Target, a blue (type 1) copper domain-containing protein: MYATYRITILAGVIALGMTSQASWAEQTDNATLLSDSIQLGTHTVKAGRITLEVKNAADNNMEHELVVLKTDLSDDALPVSKGQVLERRLNKIGEVEDIAPGKSKRVSFKLAPGHYALICNKAGHYAAGMHTVLVVTP

Starting binder, a 118-residue nanobody: EVQLVESGGGLVQAGGSLRLSCAASGSIGDPYVSRWYRQAPGKQRELVASITVSGRTNYVDSVKGRFTISRDNAENTLYLQMNSLKPEDTAVYYCWDLRLGSEFRVYWGQGTQVTVSS

Folding the sequences together gives this model.
Amino acid sequence: MYATYRITILAGVIALGMTSQASWAEQTDNATLLSDSIQLGTHTVKAGRITLEVKNAADNNMEHELVVLKTDLSDDALPVSKGQVLERRLNKIGEVEDIAPGKSKRVSFKLAPGHYALICNKAGHYAAGMHTVLVVTP
Amino acid sequence: EVQLVESGGGLVQAGGSLRLSCAASGSIGDPYVSRWYRQAPGKQRELVASITVSGRTNYVDSVKGRFTISRDNAENTLYLQMNSLKPEDTAVYYCWDLRLGSEFRVYWGQGTQVTVSS
């Protein structure tokens, strides 16, 4: 009758789920601002703090910005007037402004789960295609 | 003031090809972005293809591999080469220019009809 109680010791070791570490990794994504697009390194991140490294690709001689909007609207269907998105009609999370050609800026945001639009809102730039989607998962 | 005029539309059988042209007049310099849009009967106008001043192109999935956008800046002319045409490509095709200077301006052409018969 000595073998039965020693089996229970192994059960306590298994709970060390190594996969739980991945959810605590610092999240960094790249946003490359082009004349007619915004290219992300990834379009999906987990909720929490994310750092964006935002680079103006210098494919033209224009300043760019990145505006982060939480919205269920498609990024190509935001309300616009005179070539600019009407940010005051939307949930603006934050922005990074005045990114000169060839320069980069780093910014961090705390993002809740949901759908986000990332845009450049210099006059005409949204209409030129400077918008993309970021999905934030729980 | 920039004026855009499309040409090259017409009637073609499925599997055929057409080349659309969009001549720009009254302009100095190149557009920042040029696009082709189309509008089928009873549908909203949709983007087909875009090209930037640097020559980077984008296409809607339904035309990838069949359509090619290009621009001849010396001739101030935008092109759309349409190959392997399908009846669902039937629409009025519009060219579109975005120009950025001291202020931004958008220009539309008047449209050219493309009809693809089965």

The site combined loops, including the target's Ser35, Asp36, Met62, Lys82, Gly83, Ala123 and Gly124, with a helical patch around Ala127 and Ala128. Numbering is sequential along each chain and follows no antibody scheme. All structures and binding outcomes here were computed, and none was measured.

In the starting nanobody, Tyr32 of CDR1 hydrogen-bonded to the target's Asn60 and the backbone of Ser35, while Val33 rested on Ala128 and Arg35 bonded to the backbone of Ala127. Thr52 of CDR2 lay against Asp36, and CDR3 contributed Leu98, Leu100 and Phe104. Mutations always refer to the nanobody, and each variant was made from the best design so far, which I'll call the template.

Honestly, the Y32Q, R56Y, F104V variant looked like a big step backward in predicted binding. It could not be placed reliably on the target. Tyr32 had covered the target's Met62 and Ala128, Phe104 had lain across Lys82, Gly83, Ala123 and Gly124, and Arg56 in CDR2 had only grazed Asp36 and Ser37. Losing both rings may have removed too much contact surface.

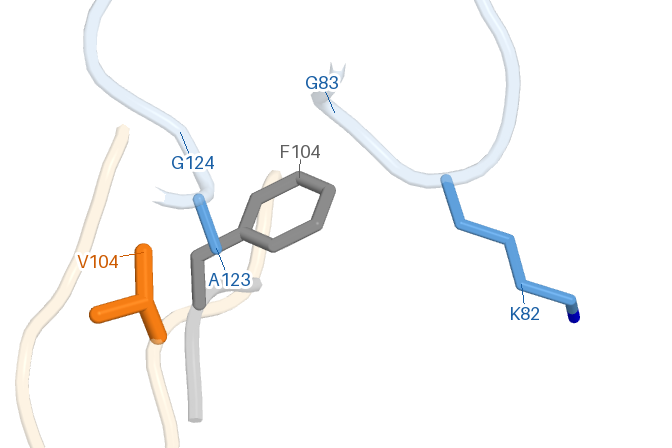
F104V laid onto the template's pose near the target's Lys82, Gly83, Ala123 and Gly124, with the old side chain gray, the new one orange and target residues blue. In every panel, a dashed line is a polar contact in that particular model; the discussion ignores those that don't recur across predictions.

Grafting S54R, N58K and F104Y onto the template improved its predicted grip. Neither CDR2 position had made steady contact before. Now Arg54 formed salt bridges with the target's Asp36 and Asp59 and leaned on Leu34, while Lys58 paired with Asp76. Arg56 also settled against Asp36, and Tyr104 kept phenylalanine's partners. Long, positive side chains reaching acidic residues are the likeliest explanation, though no mutation was tested alone. All three were carried forward.

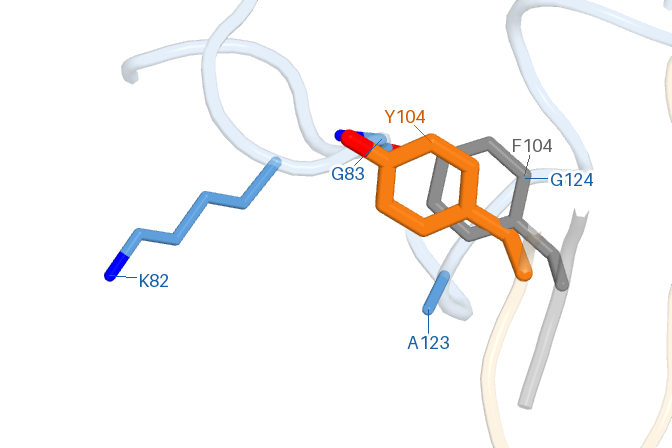
F104Y beside the target's Lys82, Gly83, Ala123 and Gly124.

When Y32Q, R54K and L98W went in, the template remained by far the better predicted binder. No dependable pose emerged. Lysine keeps the charge at 54 but lacks the broad guanidinium group that may have let arginine span the target's Asp36 and Asp59. Tryptophan could also have crowded Ala127 and Ala128, where Leu98 had sat, and glutamine removed the ring that touched Met62.

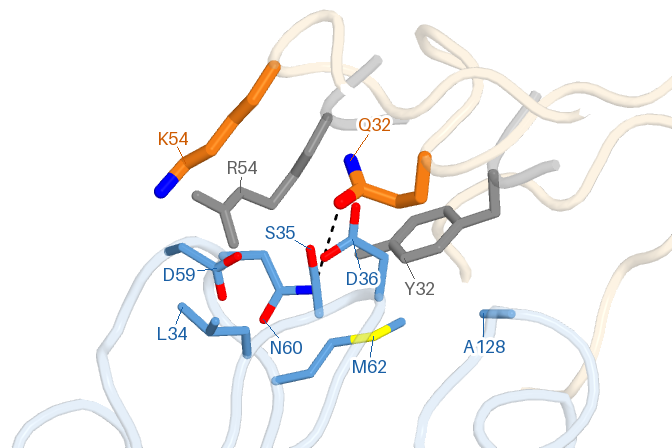
R54K and Y32Q with the target's Ser35, Asp36, Asp59, Asn60 and Met62.

With Y32I, R56I and Y104H in place, the target was predicted to be engaged far worse, and the binding arrangement was uncertain. Isoleucine side chains cannot supply hydrogen bonds like those Tyr32 had made to the target's Asn60 and Arg56 to the backbone of Asp36. Histidine also offered a smaller, more polar ring to the patch around Gly83.

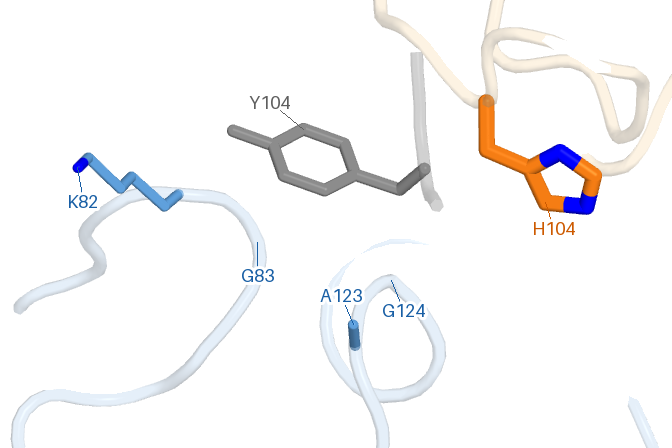
Y104H laid onto the template's pose, near the target's Lys82, Gly83, Ala123 and Gly124.

Given L98M, L100D and Y104T, all in CDR3, the expected binding was sharply diminished. The model found no convincing placement. Leu100 had packed against the target's Met62 and Gly124, a poor setting for a charged aspartate. Threonine was probably too short to cover Tyr104's patch, and methionine put a more flexible chain beside Ala127 and Ala128.

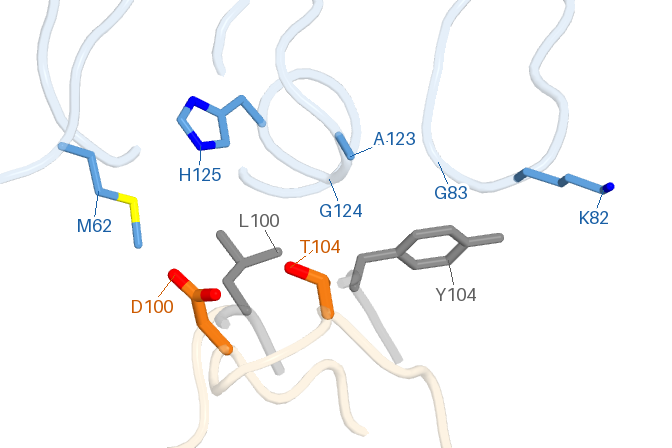
Y104T and L100D laid onto the template's pose, near the target's Met62, Lys82, Gly83 and Gly124.

The G29F, V53F, R54S variant looked like a step backward in the predictions, and its pose shifted. Position 29 stayed out of contact. Phe53 reached the target's Asn60, where valine had only brushed Ser35, and Tyr32 regained Ser35 and Ala128. But Ser54 barely reached Asp59, both of Arg54's salt bridges vanished, and Thr52 lost its hydrogen bond to Asp36. Leu98 and Leu100 also slipped off Ala127 and Gly124, respectively. The new packing apparently did not cover these losses.

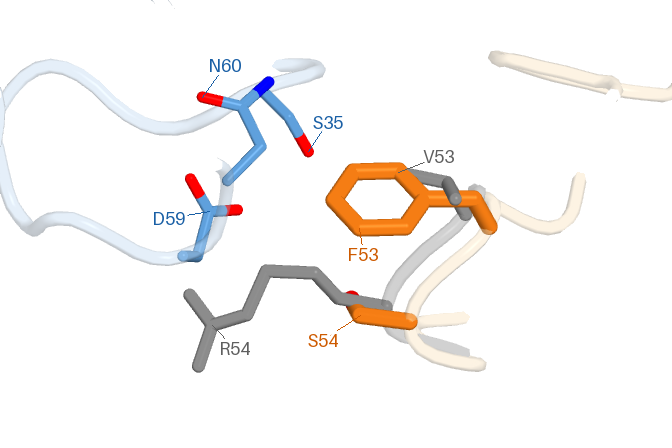
R54S and V53F near the target's Ser35, Asp59 and Asn60, with the old binder laid onto the new pose.

Adding T52S, R54S and L98A greatly loosened the template's modelled grip, leaving no trustworthy pose. Serine kept the hydroxyl at 52 but dropped a methyl group beside the target's Asp36, and alanine offered less surface to Ala127 and Ala128. I suspect the missing charge at 54 mattered most.

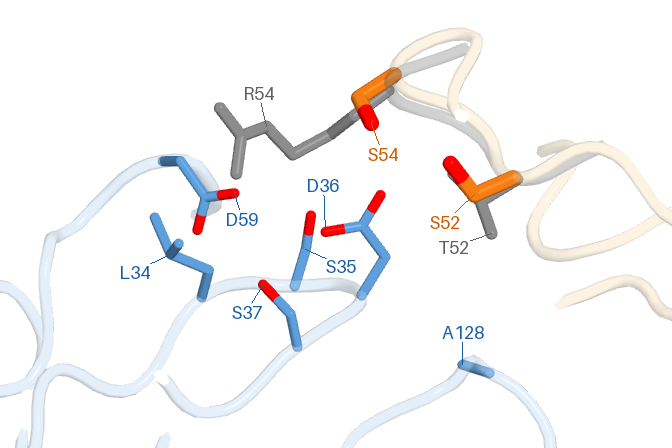
R54S and T52S laid onto the template's pose, near the target's Leu34, Asp36 and Asp59.

Once Y32R, R54K and L100T were made, the template was again much the better predicted binder. The variant had no well-defined position on the target. Besides losing Arg54, it put a charged residue and a small polar one where Tyr32 and Leu100 had touched the target's hydrophobic Met62.

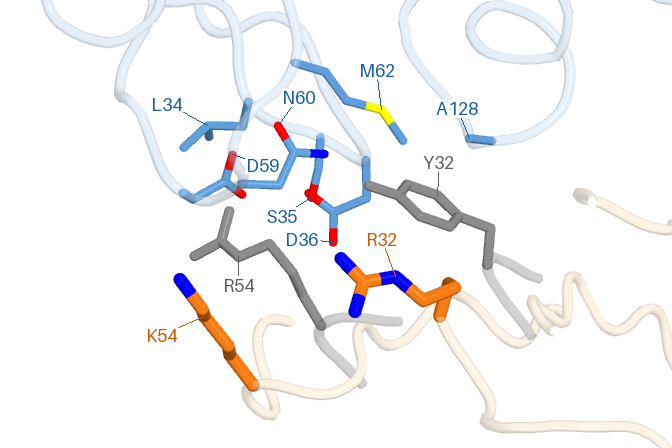
R54K and Y32R with the target's Asp36, Asp59, Asn60 and Met62.

With Y32A, L100I and V106E in place, the target was predicted to be engaged far better. Ala32 gave up the target's Asn60 and Met62 and only skimmed Ala128. Ile100 kept leucine's contacts with Met62 and Gly124, and position 106 in CDR3 made no steady contact either way. Arg56 picked up Ser37, while Leu98 lost Ala128. These contacts don't explain so large a gain, but they show that Tyr32 was dispensable here and may not have been the problem in earlier variants. This became the template.

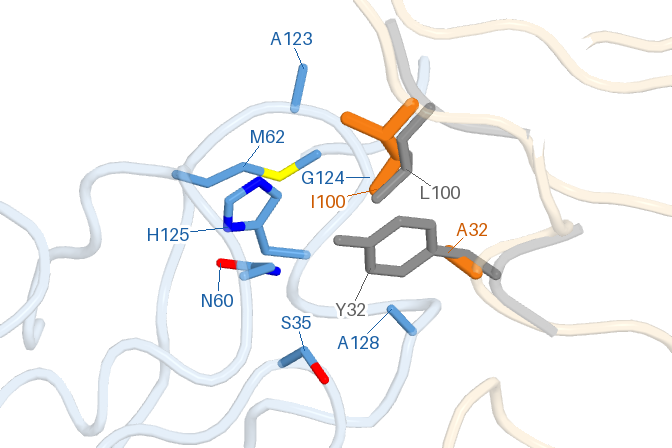
L100I and Y32A near the target's Asn60, Met62, Gly124 and Ala128.

Given R54S, L98G and I100L, the model expected much weaker binding. Ser54 hydrogen-bonded to the target's Asp36 but could not replace the salt bridges, and Arg56 lost its packing on Asp36 and Ser37. Gly98 gave up Gly124 and Ala127, although Val33 gained Ala127. Leu100 kept isoleucine's partners.

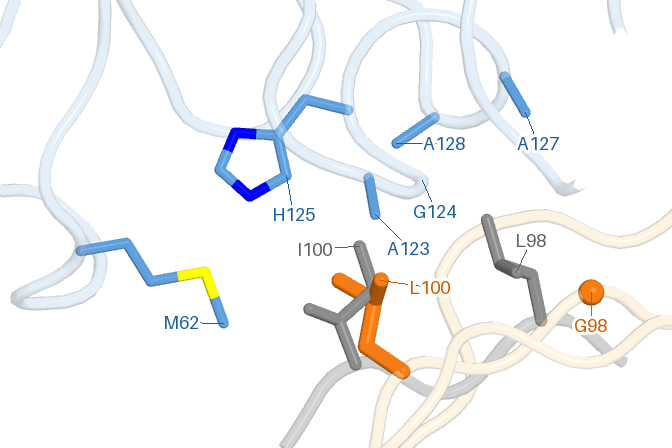
I100L and L98G near the target's Met62, Gly124 and Ala127.

The V33W, R54G, L98I variant looked like a large predicted setback and could not be positioned with confidence. Glycine left nothing to pair with the target's Asp36 and Asp59. Tryptophan may have been too bulky for Val33's spot against Ala128, and isoleucine changed the branching beside Gly124 and Ala127.

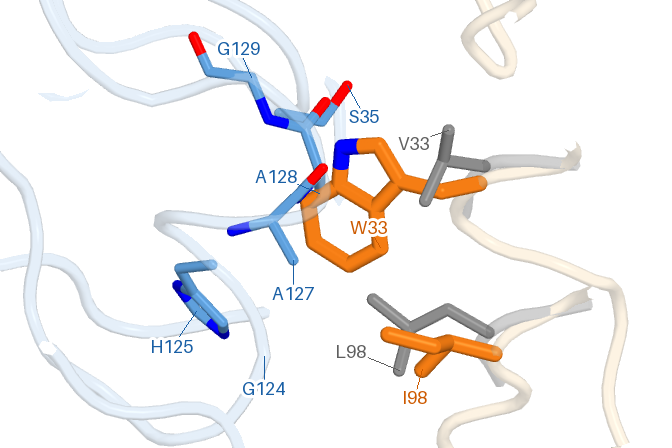
V33W and L98I laid onto the template's pose, near the target's Gly124, Ala127 and Ala128.

Grafting on V33G, L98G and I100L left the predicted grip about unchanged, so the template stayed. Neither glycine made steady contact, but the nanobody's Ala32 settled on the target's Ala128, its Asp30 reached Met62, and Leu100 added His125. Compare the much poorer R54S, L98G, I100L variant, which shared two of these mutations. The difference suggests that Arg54 mattered far more than Val33.

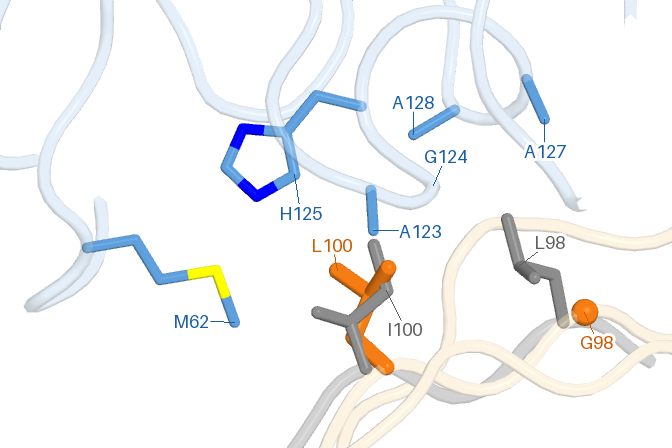
I100L and L98G near the target's Met62, Gly124, His125 and Ala127.

When R54K, L98M and Y104T went ahead, the template kept a wide lead in predicted binding. No reliable pose was found. The variant replaced both the arginine bridging the target's Asp36 and Asp59 and the ring covering Lys82, Gly83 and Ala123, so either could have been responsible, as could the methionine beside Ala127.

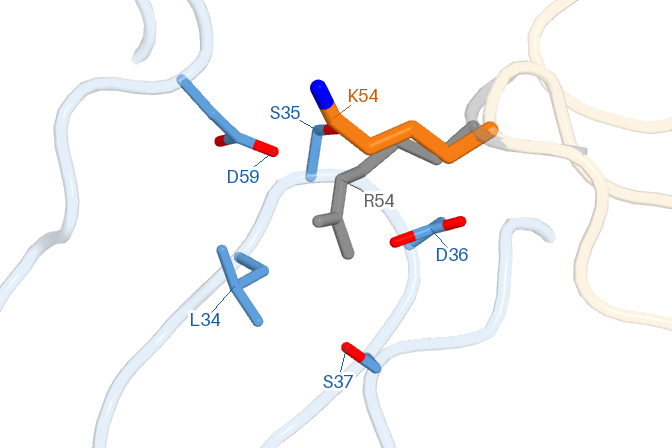
R54K beside the target's Leu34, Asp36 and Asp59.

With T52S, R54S and I100Y in place, modelled engagement was far worse and the pose was unresolved. The two serines again pared back the side chains meeting the target's Asp36. Tyrosine may also have been too large for Ile100's place against Met62 and Gly124.

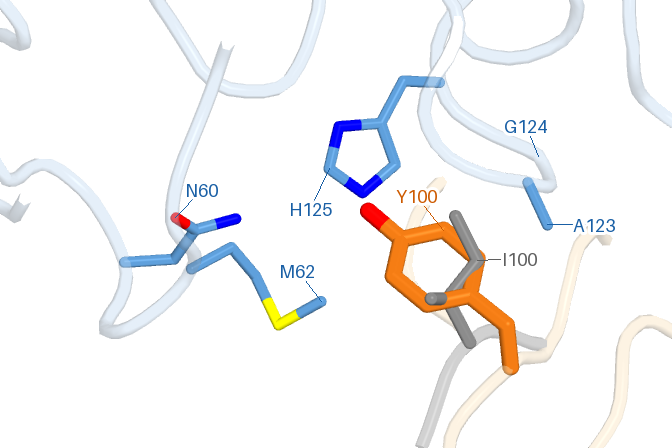
I100Y laid onto the template's pose, near the target's Met62, Gly124 and His125.

Given I28T, L98G and E103D, the model expected improved binding. Positions 28 in CDR1 and 103 in CDR3 made no steady contact before or after. Gly98 gave up the target's Gly124 and Ala127, and the nanobody's Arg35 lost its hydrogen bond to Ala127. The contacts don't account for the gain, though a change in loop shape might. All three mutations were kept.

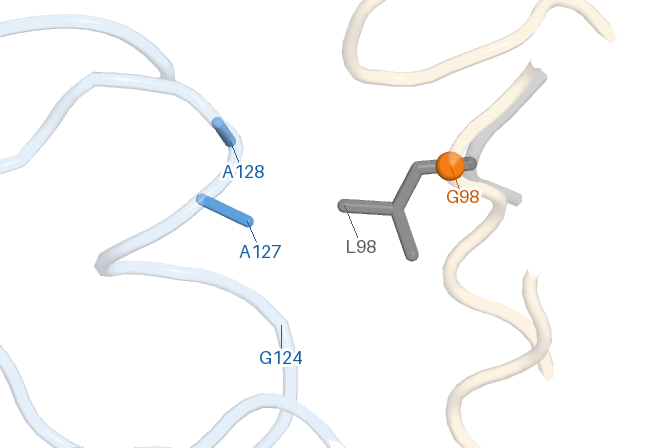
L98G near the target's Gly124, Ala127 and Ala128.

That variant was the best overall, with a confidently modelled interface and far better predicted binding than the start. It carried I28T, Y32A, S54R, N58K, L98G, L100I, E103D, F104Y and V106E.

Final sequence: EVQLVESGGGLVQAGGSLRLSCAASGSTGDPAVSRWYRQAPGKQRELVASITVRGRTKYVDSVKGRFTISRDNAENTLYLQMNSLKPEDTAVYYCWDGRIGSDYREYWGQGTQVTVSS

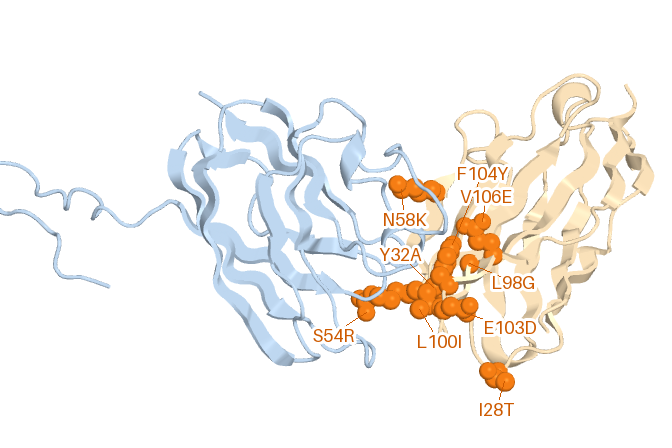
The final complex, with the target pale blue, the nanobody pale orange and side chains that differ from the start shown as orange spheres.

For this target, the predictions favored a positively charged CDR2: Arg54 bridging the target's Asp36 and Asp59, Lys58 pairing with Asp76, and Arg56 and Thr52 hydrogen-bonding to Asp36. Every variant that replaced Arg54 fared worse, even with lysine, though always alongside other mutations. In CDR3, the predictions favored isoleucine or leucine at 100 against Met62 and Gly124, and tyrosine or phenylalanine at 104 across Lys82, Gly83, Ala123 and Gly124. Near Ala127 and Ala128, modest side chains sufficed, with valine at 33, alanine at 32 and glycine at 98. The choices to avoid, with the caveat that none was tested alone, were tryptophan at 33 or 98, polar or bulky residues at 100, smaller residues at 104, and anything that gave up the salt bridges at 54.